A phenylalanine at the end of a short helix offered a large aromatic surface at one side of the binding site on the target, a helix-turn-helix protein from Pseudomonas. Nonpolar helix residues and a loop with accessible backbone made up much of the rest.

Target sequence: MNEFFPIECADSLHAIGALVKSRRLQNRQRQKDLAASLTISERTVRKIEAGDPSVELRSFMLVLWQLGLTQEVFQSRQQIEASSLASVQAPRKARVRLAGAKGDF

Starting minibinder, 87 residues: SKKLQELIDKVLAESEEALKEVKKQAKTKEEAERMSKEAMNRLFMDFFKELFEATEKGEIKRISVASVVITHHKMNQMLQNFVNNFN

Here is the predicted structure of the unmutated complex.
Amino acid sequence: MNEFFPIECADSLHAIGALVKSRRLQNRQRQKDLAASLTISERTVRKIEAGDPSVELRSFMLVLWQLGLTQEVFQSRQQIEASSLASVQAPRKARVRLAGAKGDF
Amino acid sequence: SKKLQELIDKVLAESEEALKEVKKQAKTKEEAERMSKEAMNRLFMDFFKELFEATEKGEIKRISVASVVITHHKMNQMLQNFVNNFN
């Protein structure tokens, strides 16, 4: 798989994985919570967040749709990278932040 | 898979045609960039939907994320080249 996978695509997939993690944490979900909600394995969620190119597409699509990320992920690469950088710099504590705050996202 | 390759070929061909249409219609580089981004995003989302439908119908058994990311990268290259070369 890696032999057929351009570095730019690998970088994009890592950025997508970071965005998935950020959105999951904003929703106050553990990896196992997200996995259970979609009837996929926790390992699959970890692979998605790590940017693993071998993840099966259906599982990847389910996670993106569940987290509302499909449009954000497939916009320009600059927008994805900016969003990921903002998430890294924001207090991504993902600690106790009750769900009511998500109404505007 | 034959169906997977058909859908990939389709979206790439549709992308070429969409960029040709934007070139005919756009009057400025800023407008061309906006119009082409909108068209390419729509085409990619349609491609995603067709992949999902094909897997539900059993026409495609397994697709790795790599196939989709490579296709998206090719579409982004087409978009970048189009915008960079617009006069």

All structures and binding outcomes described here came from computation, not measurement.

The binder's second and third helices lay against the site, including that phenylalanine, Phe74. Binder residues 63, 65 and 66 made backbone-to-backbone hydrogen bonds with the target's Leu57, Val55 and Pro53. Each mutant was built on and compared with the reference, meaning the best design up to that point.

Val69→Ile enlarged a third-helix residue that rested on the target's Phe5 and Cys9. It was predicted to boost binding greatly and became the reference. Isoleucine kept both partners and also reached target Leu13 and Phe74, so its extra carbon probably filled a nonpolar gap.

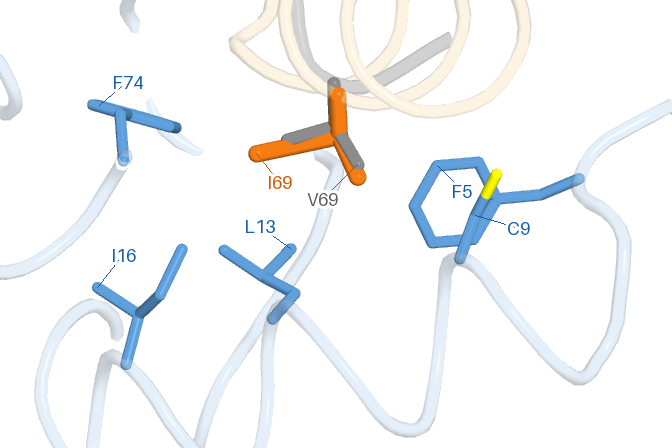
Val69→Ile, with the old side chain gray, the new one orange, and target Phe5, Cys9, Leu13 and Phe74 blue. Each close-up shows one of several predicted models, with close polar atoms joined by dashes; the discussion ignores those that don't recur across predictions.

Phe52→Val replaced a second-helix ring that touched target Met61, Leu62 and Trp65. The replacement was computed to be unfavorable and was dropped. Valine retained only Met61, apparently being too short to span this patch.

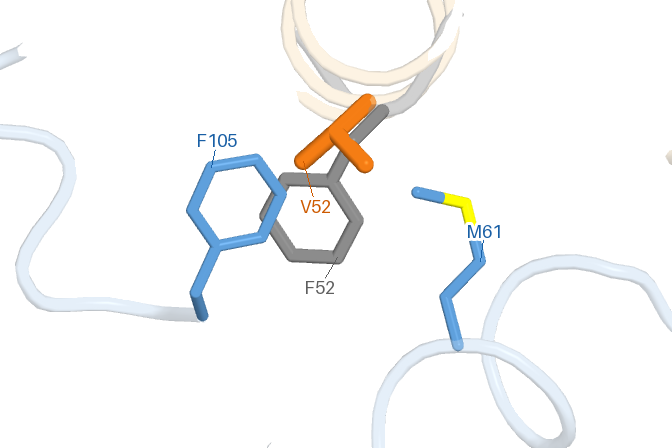
Phe52→Val near target Met61, with the old binder laid onto the new pose.

Ile63→Phe, Ala66→Ser and Val83→Arg came together. Ile63, in the binder's loop, lay on target Leu57, Ala66 touched target Phe5 and Pro53, and Val83 had no steady partner. Predicted binding diminished, and the reference stood. The backbone bonds survived and Arg83 grazed target Gln78, but Ser66 no longer nestled against Pro53. A hydroxyl may suit that nonpolar spot poorly, though it was not tested alone.

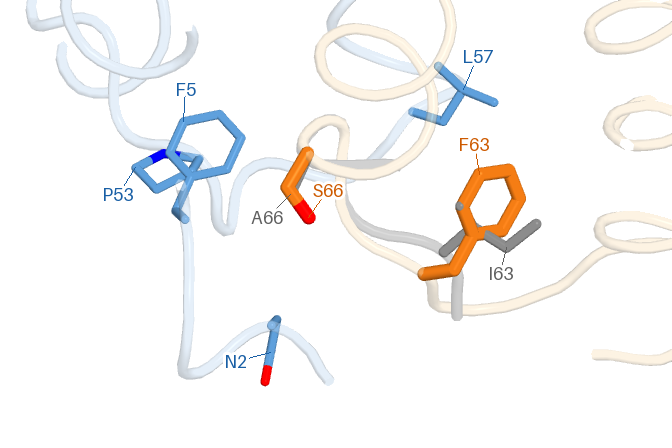
Ala66→Ser and Ile63→Phe with target Phe5, Pro53 and Leu57.

Thr55→Trp put a bulky ring in the second helix, where threonine had just brushed target Leu57. It was predicted to be very harmful and was discarded. Tryptophan reached target Arg58, but binder Met45, Phe48 and Leu51 lost their respective contacts with target Thr70, Phe60 and Leu57, suggesting that it disturbed the seating of the helix.

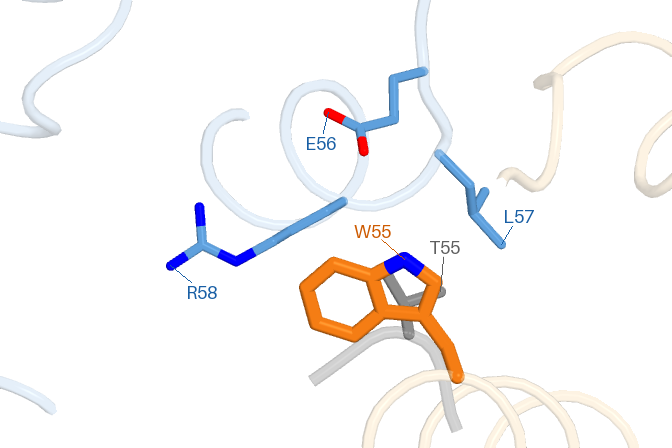
Thr55→Trp with target Glu56, Leu57 and Arg58.

The next mutant combined Lys37→Glu, Ser64→Pro and Gln80→Phe. The old residues touched target Ser76, Ser54 and, faintly, Gln78, respectively. Computed to be favorable, all three were carried forward. The new side chains made little contact, with Pro64 skimming target Pro53 to Val55, but binder Arg62 gained a hydrogen bond to the backbone of target Ser54. Proline may have stiffened the binder's loop, although its share of the gain was not isolated.

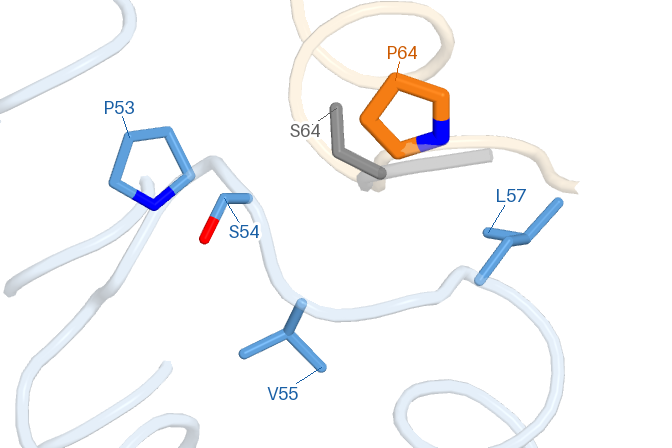
Ser64→Pro beside target Pro53, Ser54 and Val55.

Arg62→Gln was paired with Val65→Ile. Besides bonding to Ser54, the arginine leaned on target Glu56, while the valine sat among target Leu13, Pro53, Val55 and Phe60. The pair was predicted to diminish binding and was not kept. Ile65 preserved valine's contacts, whereas Gln62 lost the Ser54 bond. Either that loss or crowding at position 65 could have been responsible.

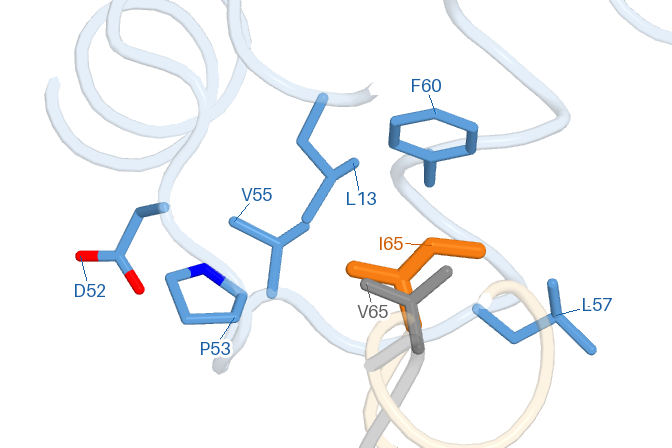
Val65→Ile among target Leu13, Pro53, Val55 and Phe60.

Ile63→Lys and Ile70→Val altered one isoleucine lying on target Leu57 and another on target Phe5 and Pro6. This mutant was computed to be strongly unfavorable and was set aside. The binder shifted, Val70 lost Pro6, and Lys63 kept only its backbone bond. Binder Phe48 and Phe52 also left Leu57, so poorer burial of that leucine was a plausible cause.

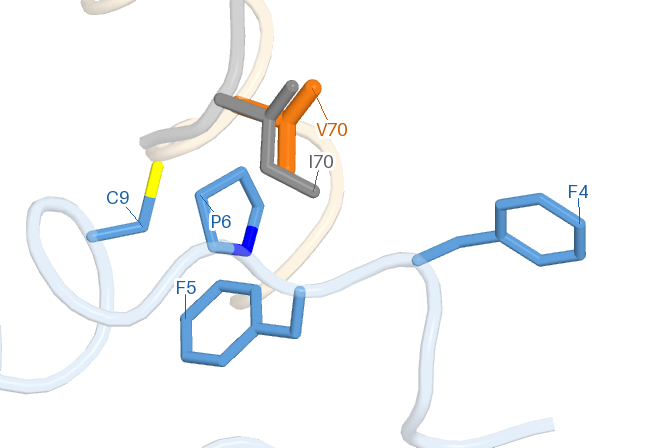
Ile70→Val near target Phe4, Phe5, Pro6 and Cys9.

Val65→Lys changed the residue enclosed by target Leu13, Pro53, Val55 and Phe60, and Val83→Leu one with no lasting contact. The prediction was for severe harm to binding, and neither was retained. No reliable bound arrangement emerged, leaving no contacts to read. The likeliest explanation was the cost of placing a charge in a nonpolar pocket.

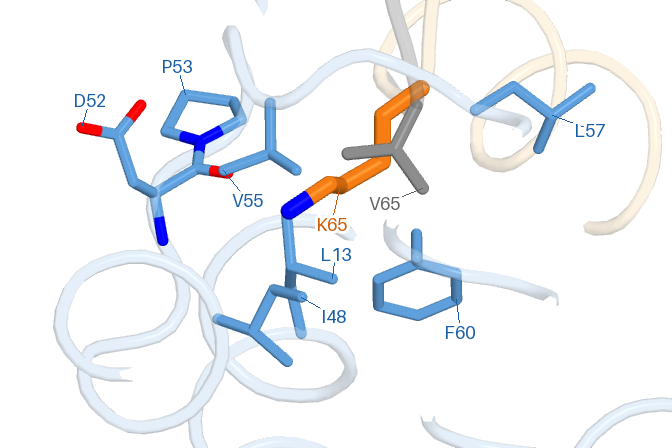
Val65→Lys laid onto the earlier design's pose, among target Leu13, Val55, Leu57 and Phe60.

Phe44→Ser and Ile69→Val both changed residues that touched target Phe74, one from each helix. Together they were predicted to diminish binding sharply, so the reference remained. Ser44 had no steady contact, and Val69 kept target Phe5, Cys9 and Leu13 but lost Phe74. Uncovering that ring probably accounted for the drop.

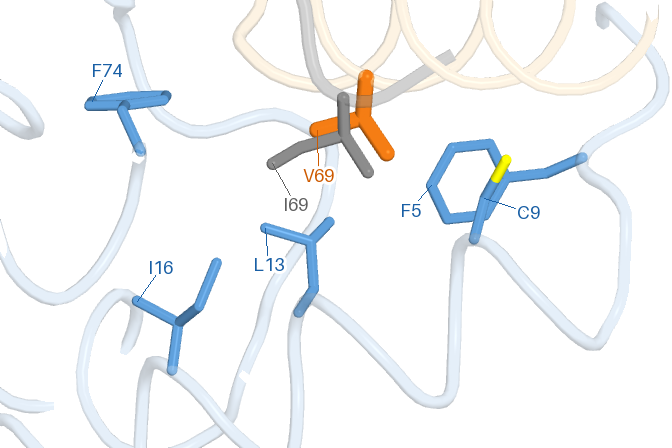
Ile69→Val with target Phe5, Cys9, Leu13 and Phe74.

Asn41→Asp came with His73→Val. The asparagine hydrogen-bonded to target Ser76, including its backbone, and the histidine lay against target Glu8 and Cys9. The combination was computed to be unfavorable and was left behind. Asp41 lost the hydrogen bonds, perhaps because its side chain cannot donate one as asparagine's can, and Val73 retained only Cys9. Either could have mattered.

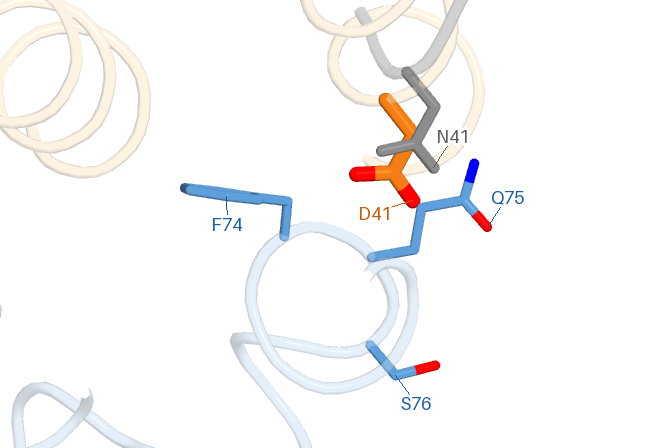
Asn41→Asp beside target Phe74, Gln75 and Ser76.

Ile63→Arg and Ala66→Val changed the binder residues resting on target Leu57 and on target Phe5 and Pro53. They were predicted to be highly harmful and were dropped. Arg63 held its backbone bond but stopped covering Leu57, as did binder Phe48 and Phe52. Val66 lost the backbone bond to Pro53, possibly because a branched side chain held the chains apart.

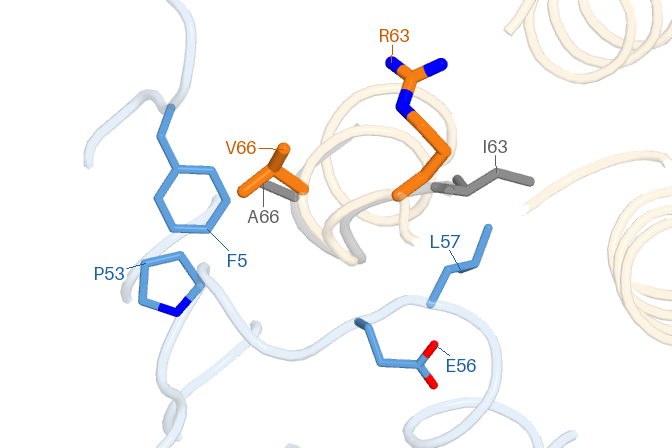
Ala66→Val and Ile63→Arg with target Phe5, Pro53, Glu56 and Leu57.

Phe44→Met and Phe48→Leu exchanged two second-helix rings, the first on target Phe74 and the second on target Leu57, Met61 and Phe74. The mutant was predicted to boost binding and became the reference. Both new residues touched Phe74, Leu48 kept Met61, and binder Leu51 took up contact with Leu57. Smaller side chains that were still nonpolar may have let the helix settle more comfortably.

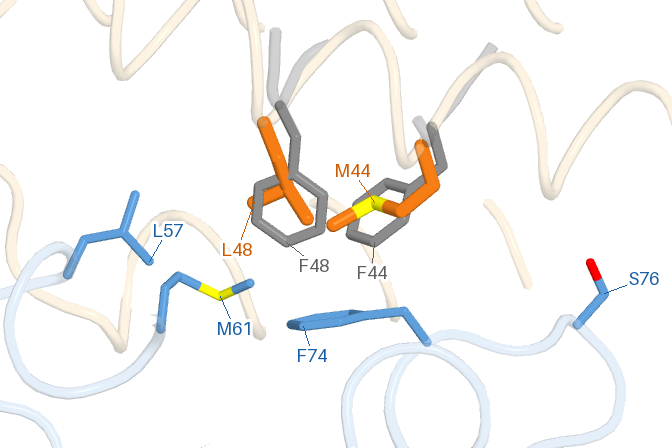
Phe48→Leu and Phe44→Met with target Leu57, Met61 and Phe74.

Met44→Trp then placed a larger side chain where methionine met target Phe74. Computed to be unfavorable, it was not adopted. Tryptophan still touched Phe74, but binder Leu48 and Val68 no longer did, as though its bulk had displaced them.

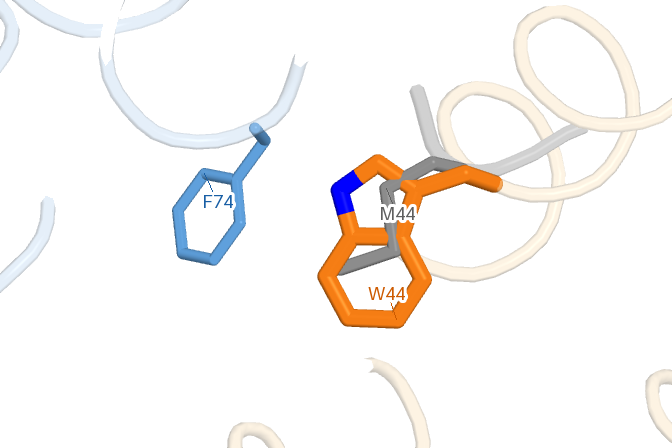
Met44→Trp against target Phe74.

Met45→Phe and Phe52→Leu were made together. Met45 touched target Thr70 and Phe74, and Phe52 touched target Leu57, Arg58, Met61 and Trp65. The pair was predicted to be helpful and entered the reference. Phe45 added target Gln71, while Leu52 gave up only Trp65. Broader coverage at position 45 may have supplied the gain, with leucine preserving reach that valine had lacked at 52, but the two were not separated.

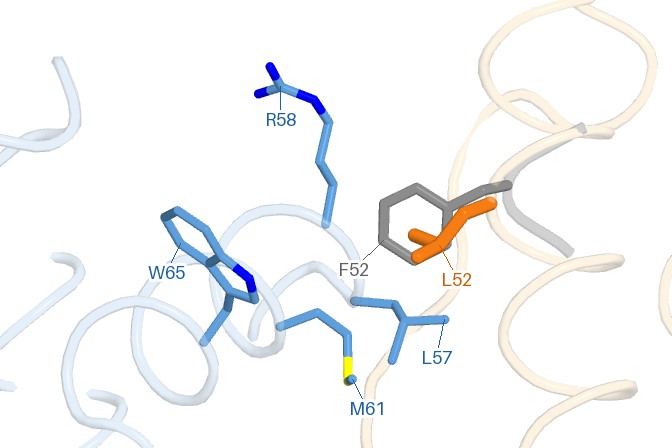
Phe52→Leu with target Leu57, Arg58, Met61 and Trp65.

Gln77→Phe changed a third-helix residue with no steady target partner. It was predicted to be harmless but no help, and the reference stayed. Phenylalanine found no partner either, which suggested a position outside the working interface.

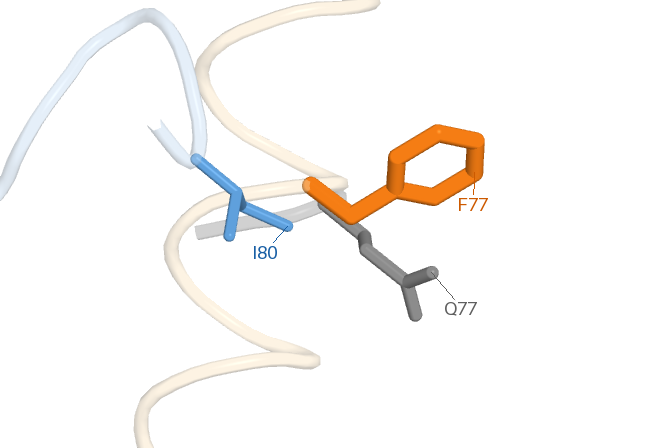
Gln77→Phe near target Ile80.

Thr55→Lys and Arg62→Glu rearranged the charges around target Glu56, which the threonine grazed and the arginine leaned on while bonding to target Ser54. Computed binding was essentially unchanged, and neither was carried forward. Lys55 formed a salt bridge with Glu56, while Glu62 lost the Ser54 bond and scarcely met Glu56. Gain and loss may have cancelled.

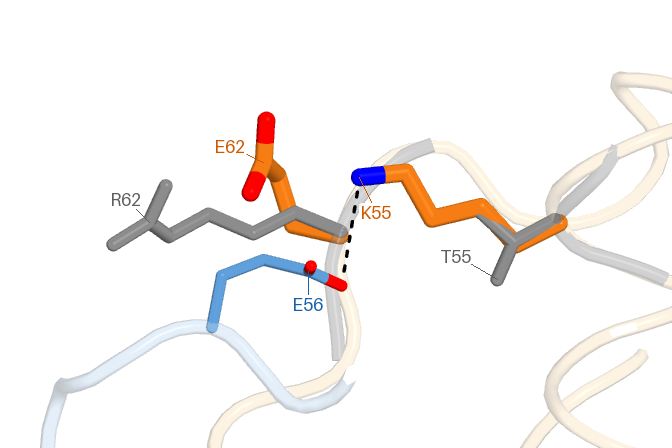
Arg62→Glu and Thr55→Lys around target Glu56, with the old binder laid onto the new pose.

Leu48→Ser, Ile69→Val and Gln77→Met formed another mutant. Leu48 touched target Met61 and Phe74, Ile69 touched target Cys9, Leu13 and Phe74, and Gln77 had no regular contact. The set was computed to be strongly unfavorable and was rejected. Ser48 and Met77 made no steady contact, Val69 traded Leu13 for target Phe5, and binder Phe45 lost all its target partners. Thinning the nonpolar core probably loosened the second helix.

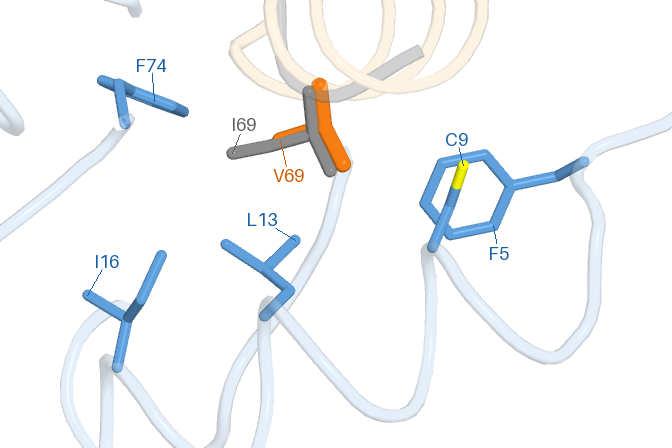
Ile69→Val among target Phe5, Cys9, Leu13 and Phe74.

The best design overall was the reference formed by adding Met45→Phe and Phe52→Leu. It also carried Lys37→Glu, Phe44→Met, Phe48→Leu, Ser64→Pro, Val69→Ile and Gln80→Phe. Its interface was modelled with confidence, and its predicted binding ranked far above that of the start.

Final sequence: SKKLQELIDKVLAESEEALKEVKKQAKTKEEAERMSEEAMNRLMFDFLKELLEATEKGEIKRIPVASVIITHHKMNQMLFNFVNNFN

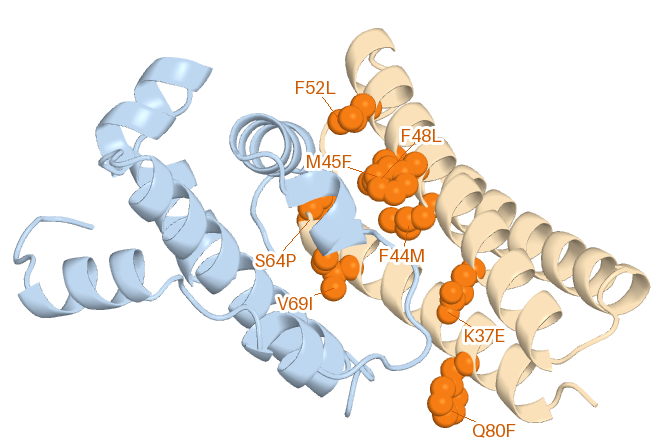
The final complex, with the target pale blue, the binder pale orange, and side chains that differ from the start as orange spheres.

The predictions favored well-fitted nonpolar cover over the target's Phe74, Leu13, Leu57 and Met61. On the binder, isoleucine at 69 had the clearest support. Met44 with Leu48, and Phe45 with Leu52, were favored as pairs. Along the target stretch from Pro53 to Leu57, the preferred designs kept their backbone hydrogen bonds, with isoleucine at binder position 63, proline at 64, valine at 65 and a small alanine at 66. At the rim they retained binder Asn41, Arg62 and His73, although Arg62 could be exchanged when lysine occupied 55.

The predictions disfavored tryptophan at binder positions 44 and 55, and valine at 52. On the evidence of combined replacements, they also argued against serine at 44 or 48, positive charge at 63 or 65, and a branched or polar side chain at 66.